# Nanobody recognition of a Rhodococcus DUF3263 protein

A surface that mixes greasy side chains with charged groups and exposed backbone poses a chemical problem: a binder must cover the nonpolar parts without stranding polar groups that give up their water. Here that surface is formed by helices and loops of a DUF3263 domain-containing protein from Rhodococcus sp. 4CII, and the binder is a 125-residue nanobody.

Target sequence: MDMSRVDGFDSSMLEFARRWLPFGGPRAGDILVEFGMTVTQYELRLLALIDSTDSRTMPEADRAKLRAQLVERDSNRRPHLAQP

Starting nanobody: QVQLVESGGGVVQPGRSLRLSCAASGSGVYIYAMGWYRQAPGKQRELVASIRSLGGSTNYADSVKGRFTISRDNSKNTMYLQMNSLKPEDTAVYYCYALVIVLLGPRDLELADYWGQGTQVTVSS

All structures and binding effects are computed, not measured. Each mutant is built on and compared with the template, the best design so far. Mutations are always in the nanobody, and numbering is sequential along each chain, not by an antibody scheme. The starting design has no reliably modelled binding position.

## 1. Tyr30Met and Arg107Tyr

These mutations remove an aromatic ring from CDR1 and a positive charge from CDR3, where no contacts can yet be assigned. In silico, the pair should lower affinity for the target. The mutant has no reliable placement either, so the cause is unknown and the template stays.

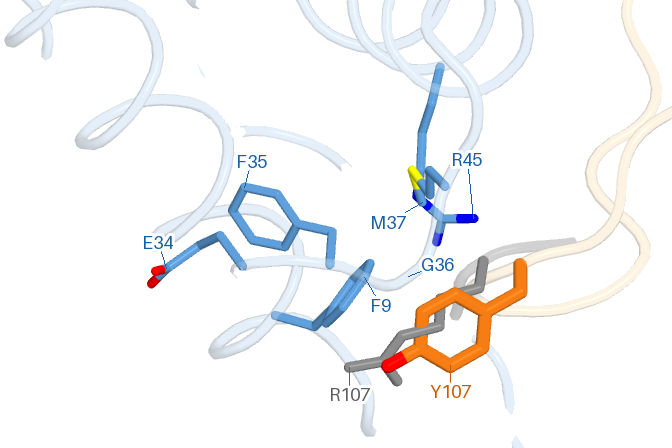
Arg107Tyr near target Phe9, Phe35 and Met37, with the old side chain gray, the new one orange and target residues blue. Here and below, any dashes link polar atoms that lie close in one sampled model; the text counts only contacts that most of the models share.

## 2. Tyr30His and Gly55Arg

Tyr30 takes a smaller, more polar ring, and Gly55 in CDR2 gains a long cationic side chain. Neither has known contacts. Incorporating both is predicted to reduce affinity. The complex remains too uncertain to explain why, and both are dropped.

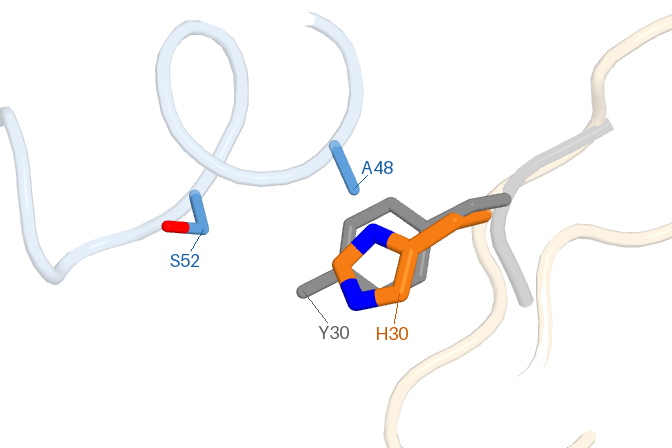
Tyr30His near target Ala48 and Ser52.

## 3. Leu111Tyr

Leu111 in CDR3, also without assigned partners, becomes a larger aromatic residue. Swapped into the template, this change impairs predicted binding. No dependable complex emerges to suggest a reason, and leucine is retained.

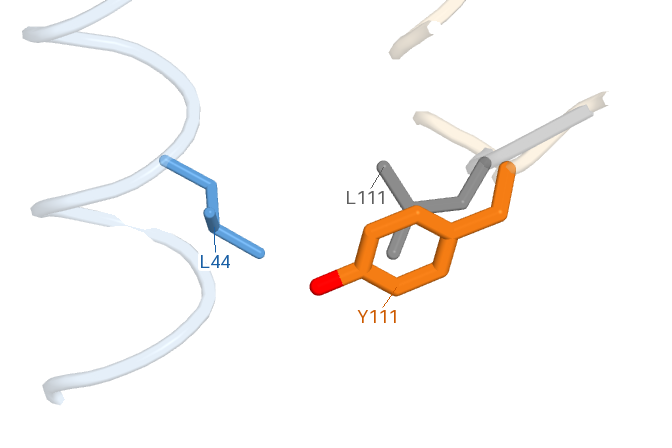
Leu111Tyr near target Leu44.

## 4. Ala33Glu and Leu54Met

Ala33 in CDR1 gains a carboxylate, and Leu54 in CDR2 becomes unbranched, again with no earlier contacts to compare. In silico, the pair should greatly raise affinity, and this mutant becomes the template.

A defined interface now appears. Glu33 hydrogen-bonds to the backbone of target His80 and rests against target Leu81. Met54 lies on the target's Leu47, Ile50, Arg67 and Val71, a largely nonpolar helical patch to which a flexible thioether may mould well. The two contributions cannot be separated here.

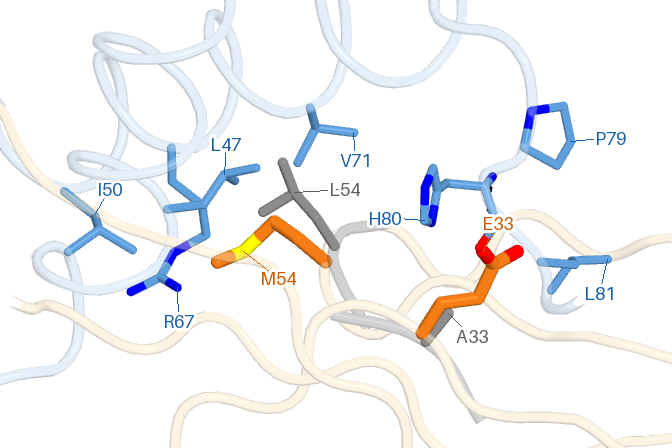
Leu54Met and Ala33Glu with target Leu47, Ile50, Arg67, Val71, His80 and Leu81.

## 5. Leu99Lys

Leu99 in CDR3 packs against target His80. Incorporating lysine is predicted to boost affinity, and the mutation is carried forward.

Lys99 only grazes target Leu81, while the nanobody's framework Leu47 gains contact with target Ala82. These contacts hardly explain the gain, although an amine may suit the polar backbone of this loop better than a wholly greasy side chain.

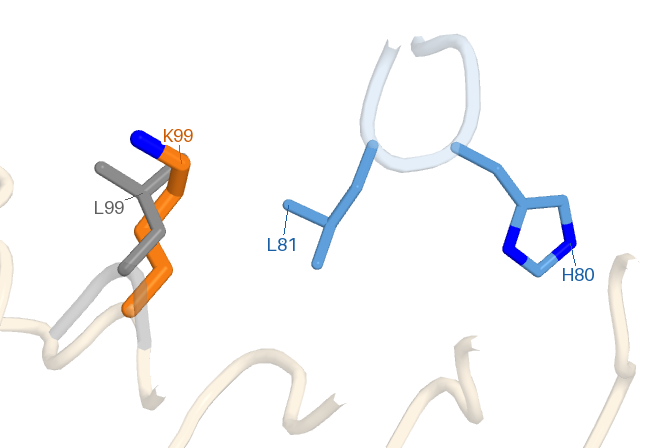
Leu99Lys beside target His80 and Leu81.

## 6. Tyr97Phe and Leu109Phe

At the base of CDR3, Tyr97 touches target Leu81, while Leu109 lies against target Leu44 and Arg45. Swapped into the template, the two phenylalanines severely impair predicted binding and are rejected.

The complex is no longer well defined. Loss of the hydroxyl at 97 or crowding of the target helix by a ring at 109 could be responsible.

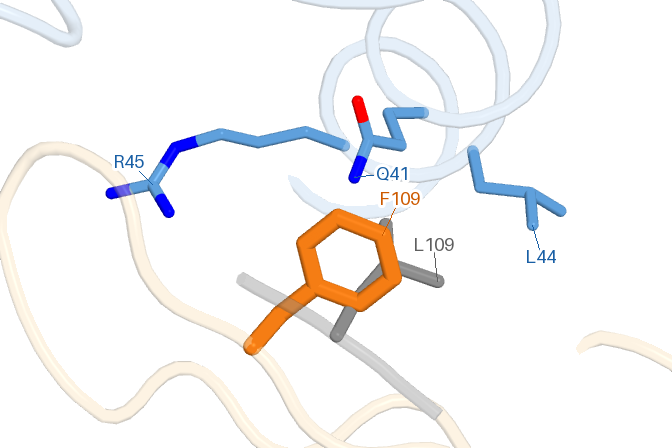
Leu109Phe beside target Gln41, Leu44 and Arg45.

## 7. Ser50Thr and Arg107Leu

Ser50 in CDR2 touches target Leu81. Arg107 lies across the target's Phe9, Phe35 and Met37 and hydrogen-bonds to the Phe35 backbone. In silico, replacing both should sharply lower affinity, so the template stands.

Leu107 keeps Phe9 and Met37 but loses Phe35 and the hydrogen bond. Thr50 has no steady partner, and the nanobody's Glu33 and Leu47 lose contacts with the target's C-terminal loop. Arginine probably suits its site by combining a hydrocarbon stem with a donor tip, though either mutation may cause the loss.

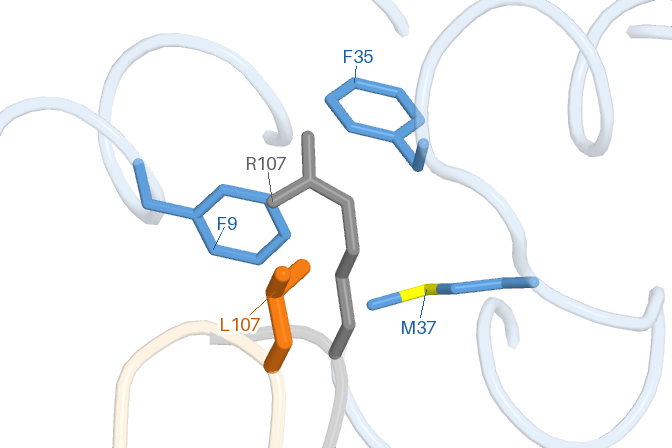
Arg107Leu with target Phe9, Phe35 and Met37.

## 8. Gly28Asp

Gly28 in CDR1 makes no persistent contact with the target. Incorporating aspartate is expected to reduce affinity greatly, and glycine stays.

The mutant cannot be placed reliably, and no direct contact accounts for this. The loop may need a conformation accessible to glycine, or the added charge may be unwelcome.

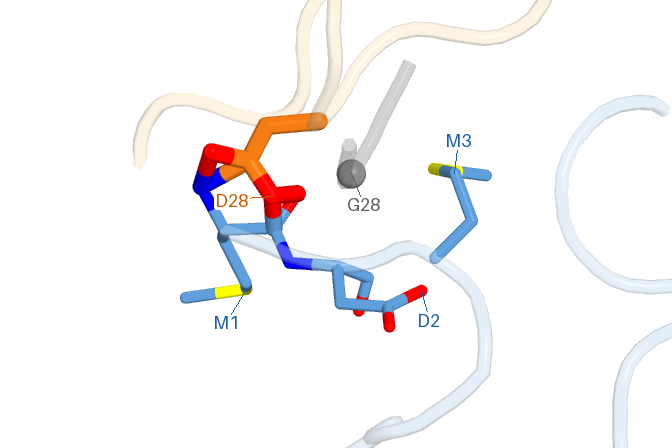
Gly28Asp near target Met1, Asp2 and Met3.

## 9. Leu103Val and Pro106His

Within CDR3, Leu103 covers target Arg45 and Ala48, and Pro106 sits on target Phe9. Swapped into the template, the two changes impair predicted binding and are not kept.

The shorter Val103 no longer reaches Ala48. His106 retains Phe9, and its backbone bonds to Arg45, while the corresponding bond from nanobody Gly105 disappears. Framework Leu47 also loses target Ala82 and Gln83. Reduced coverage of the helix or a less rigid loop could explain the decline.

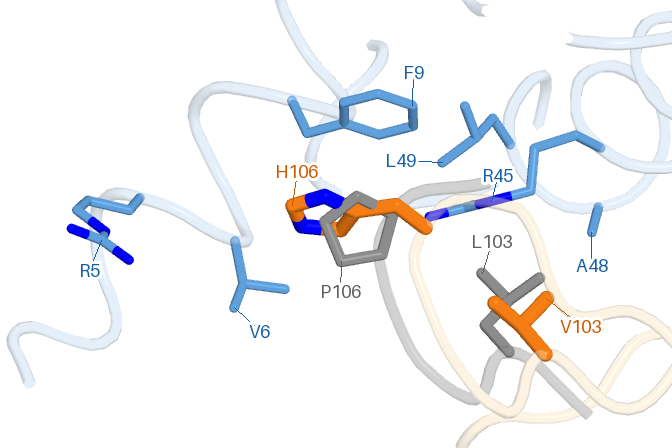
Pro106His and Leu103Val with target Phe9, Arg45 and Ala48.

## 10. Tyr30Trp

Tyr30 rests on target Leu47 and Ala48. In silico, enlarging it to tryptophan should lower affinity, leaving the template unchanged.

Trp30 keeps both contacts and adds target Met3, but the backbone of nanobody Asp108 loses its hydrogen bond to target Arg45. The larger ring may shift the binder enough to disturb CDR3, so that extra contact brings no net benefit.

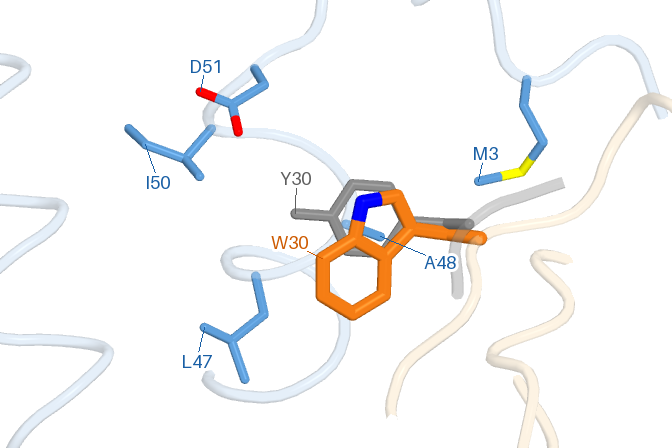
Tyr30Trp with target Met3, Leu47 and Ala48.

## 11. Glu33Asp and Leu109Tyr

Glu33 hydrogen-bonds to target His80 and packs against it and Leu81, while Leu109 contacts target Leu44 and Arg45. Incorporating a shorter acid and an aromatic ring is predicted to reduce affinity drastically. Neither is retained.

No reliable complex remains. Both mutants with a ring at 109 behave this way, which suggests a poor fit against the helix, but each carries a second mutation.

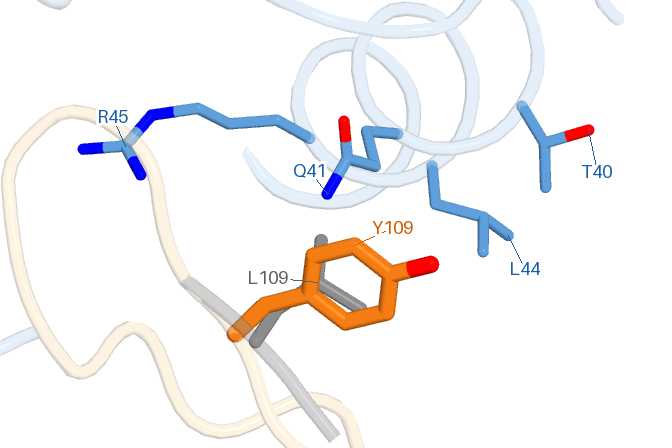
Leu109Tyr beside target Gln41, Leu44 and Arg45.

## 12. Glu33Ala and Asn59Tyr

Glu33, bonded to target His80, reverts to alanine, and Asn59 in CDR2, which also touches His80, becomes tyrosine. Swapped into the template, these changes boost predicted binding, and both are carried forward.

Ala33 touches target Ala82, whereas Tyr59 has no lasting contact. The nanobody's Tyr32 gains target Leu81 and Ala82, and its Tyr97 gains target Pro84. Its Tyr37 loses a hydrogen bond to the Ala82 backbone, and its Leu47 leaves Leu81 and Ala82. The target's tail appears to resettle, perhaps into room freed at 33. Neither mutation can be credited alone, but Glu33 is dispensable in this setting.

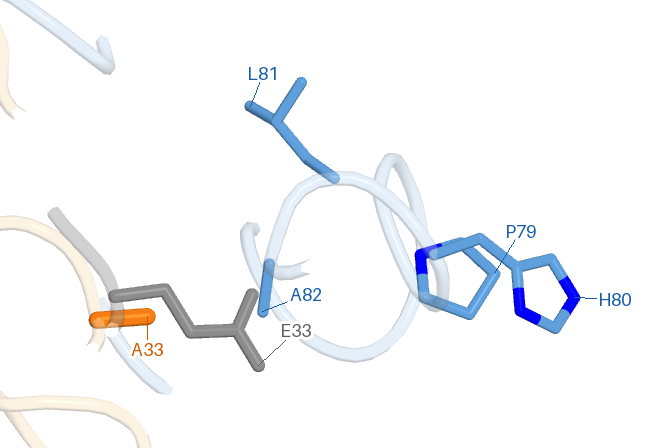
Glu33Ala with target Pro79, His80, Leu81 and Ala82.

## 13. Tyr97Leu and Pro106Arg

Tyr97 now packs against target Pro84, and Pro106 against target Phe9. In silico, replacing both should greatly lower affinity, so the template is kept.

The mutant has no dependable placement. Each mutation removes an aromatic–proline pairing, often a favourable way to fit two rings together, and either loss may matter.

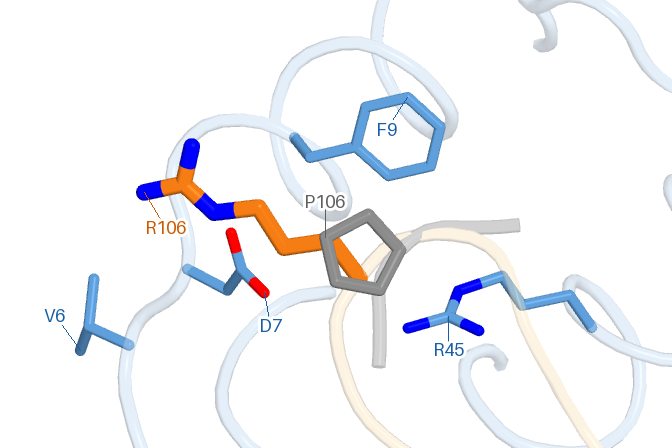
Pro106Arg near target Val6, Phe9 and Arg45.

## 14. Ile101Met

Ile101 in CDR3 contacts target Leu44. Incorporating methionine is expected to reduce affinity severely, and isoleucine remains.

The defined complex is lost through this one conservative change. Hydrophobicity alone thus seems insufficient: the branched isoleucine may fit Leu44 more closely or help hold the loop in shape.

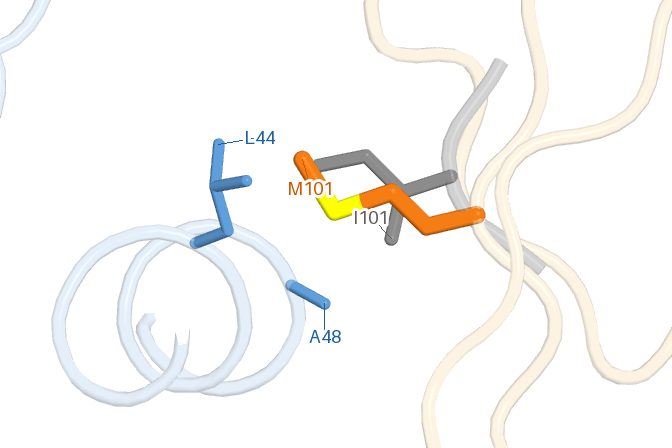
Ile101Met beside target Leu44 and Ala48.

## 15. Leu104Arg

Leu104 in CDR3 only brushes target Met1. Swapped into the template, arginine leaves predicted binding about the same and is not adopted.

Arg104 finds no steady partner, consistent with a position facing solvent. Nanobody Asp108 loses its backbone bond to target Arg45, and Leu109 loses target Gln41, with little apparent cost. The loss of that bond may therefore not fully explain the Tyr30Trp result.

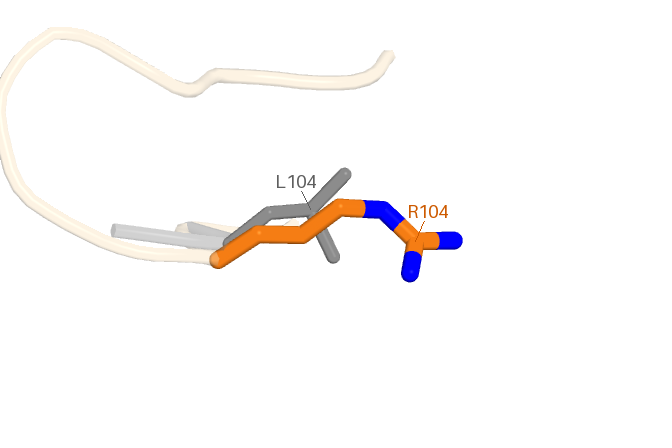
Leu104Arg, with no target residue close enough to be drawn.

## 16. Tyr97Arg and Gly105Tyr

Tyr97 lies against target Pro84, and the Gly105 backbone hydrogen-bonds to target Arg45. In silico, this double mutation should sharply lower affinity, and it is discarded.

Arg97 still touches Pro84 and bonds to its backbone, while Tyr105 bonds to target Asp10. The backbones of nanobody residues 104 and 106 take over Arg45, and Leu103 gains target Leu49. However, nanobody Tyr32, Arg52 and Lys99 lose their respective contacts with target Ala82, Pro79 and Leu81. A weakened hold on the tail may outweigh the new bonds.

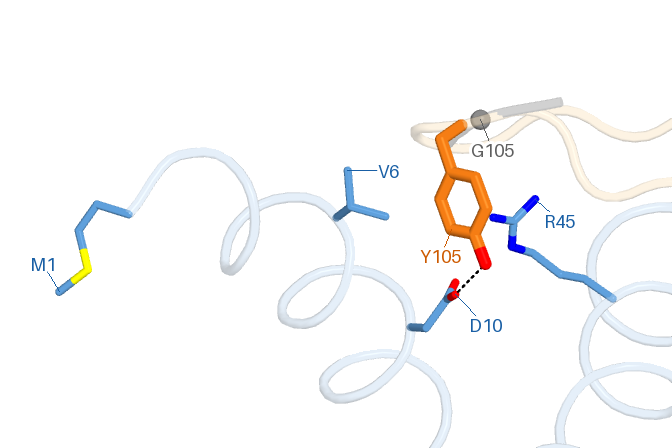
Gly105Tyr with target Val6, Asp10 and Arg45.

## 17. Tyr30Asp and Gly55Tyr

Tyr30 covers target Leu47 and Ala48, while Gly55 makes only glancing contact with target Val71. Incorporating both mutations is predicted to reduce affinity greatly, and the template is unchanged.

No reliable complex is obtained. A carboxylate is probably a poor partner for the nonpolar patch, and a ring at 55 may crowd the target or strain CDR2.

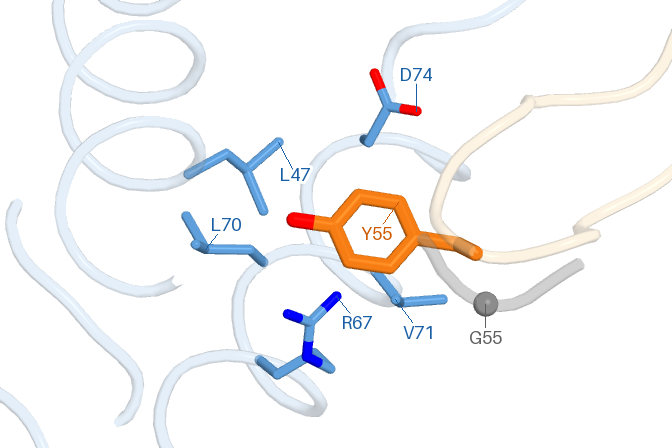
Gly55Tyr near target Arg67, Leu70, Val71 and Asp74.

## 18. Pro106Trp and Arg107Phe

Both original residues touch target Phe9, and Arg107 also contacts target Met37 and bonds to the Phe35 backbone. Swapped into the template, the two aromatics strongly impair predicted binding and are rejected.

Trp106 keeps Phe9 and adds target Arg5, but Phe107 retains only Phe9. Like leucine, phenylalanine has no side-chain donor for the Phe35 backbone, which may contribute to the loss.

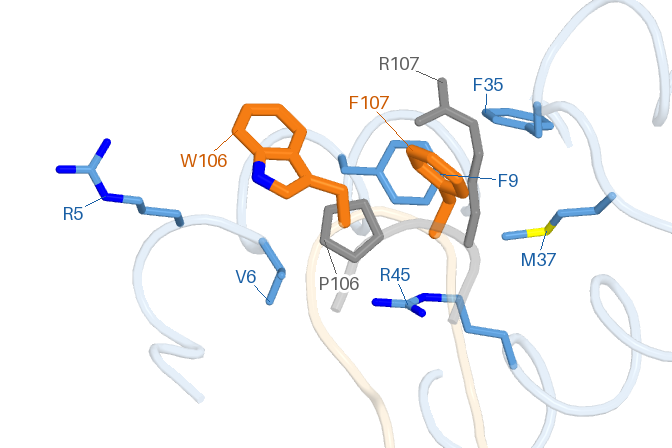
Arg107Phe and Pro106Trp with target Arg5, Phe9, Phe35 and Met37.

## What the target asks of a binder

The best design is mutant 12, which differs from the start by Leu54Met, Asn59Tyr and Leu99Lys. It is predicted to bind far better than the start, with moderate confidence in the modelled interface.

Final nanobody: QVQLVESGGGVVQPGRSLRLSCAASGSGVYIYAMGWYRQAPGKQRELVASIRSMGGSTYYADSVKGRFTISRDNSKNTMYLQMNSLKPEDTAVYYCYAKVIVLLGPRDLELADYWGQGTQVTVSS

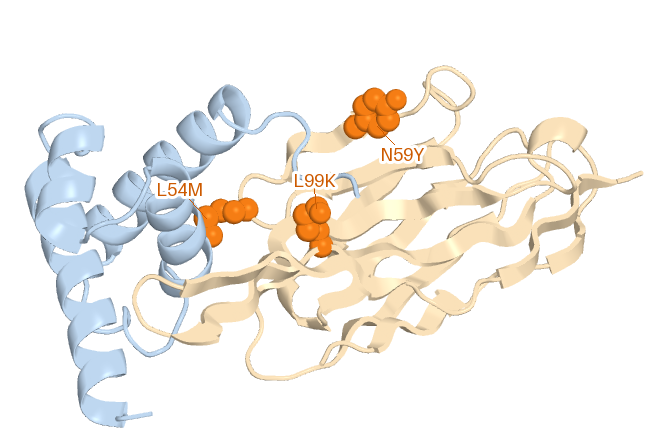
The final complex, with the target pale blue, the binder pale orange and side chains that differ from the start as orange spheres.

On the target helices, the predictions favour closely fitted, mostly nonpolar side chains: Tyr30 over target Leu47 and Ala48, Met54 on the patch including Ile50 and Val71, and Ile101, Leu103, Leu109 and Leu111 around Leu44, Arg45 and Ala48. Pro106 meets target Phe9, and Arg107 supplies both packing and a donor for the target's Phe35 backbone. The backbones of Gly105 and Asp108 bond to target Arg45.

Toward the target's C-terminus, the model favours aromatic surfaces and hydrogen-bond donors. Nanobody Tyr32 bonds to target Asp74, while Arg52 forms a salt bridge with it and bonds to the backbone of target Arg78 and Pro79. Lys99 now bonds to the target's Gln83 backbone, Ala33 touches its Ala82, and Tyr37, Tyr97 and Trp115 surround its Pro84. Many of these binder residues were never varied, so their roles rest on the model alone.

The single mutants argue against aspartate at 28, tryptophan at 30 and methionine at 101, while position 104 tolerates arginine. Less directly, the double mutants discourage rings at 109 and replacement of Gly55, Tyr97, Gly105, Pro106 or Arg107. Overall, the predictions favour holding the helices and the tail together over adding bulk for extra contacts.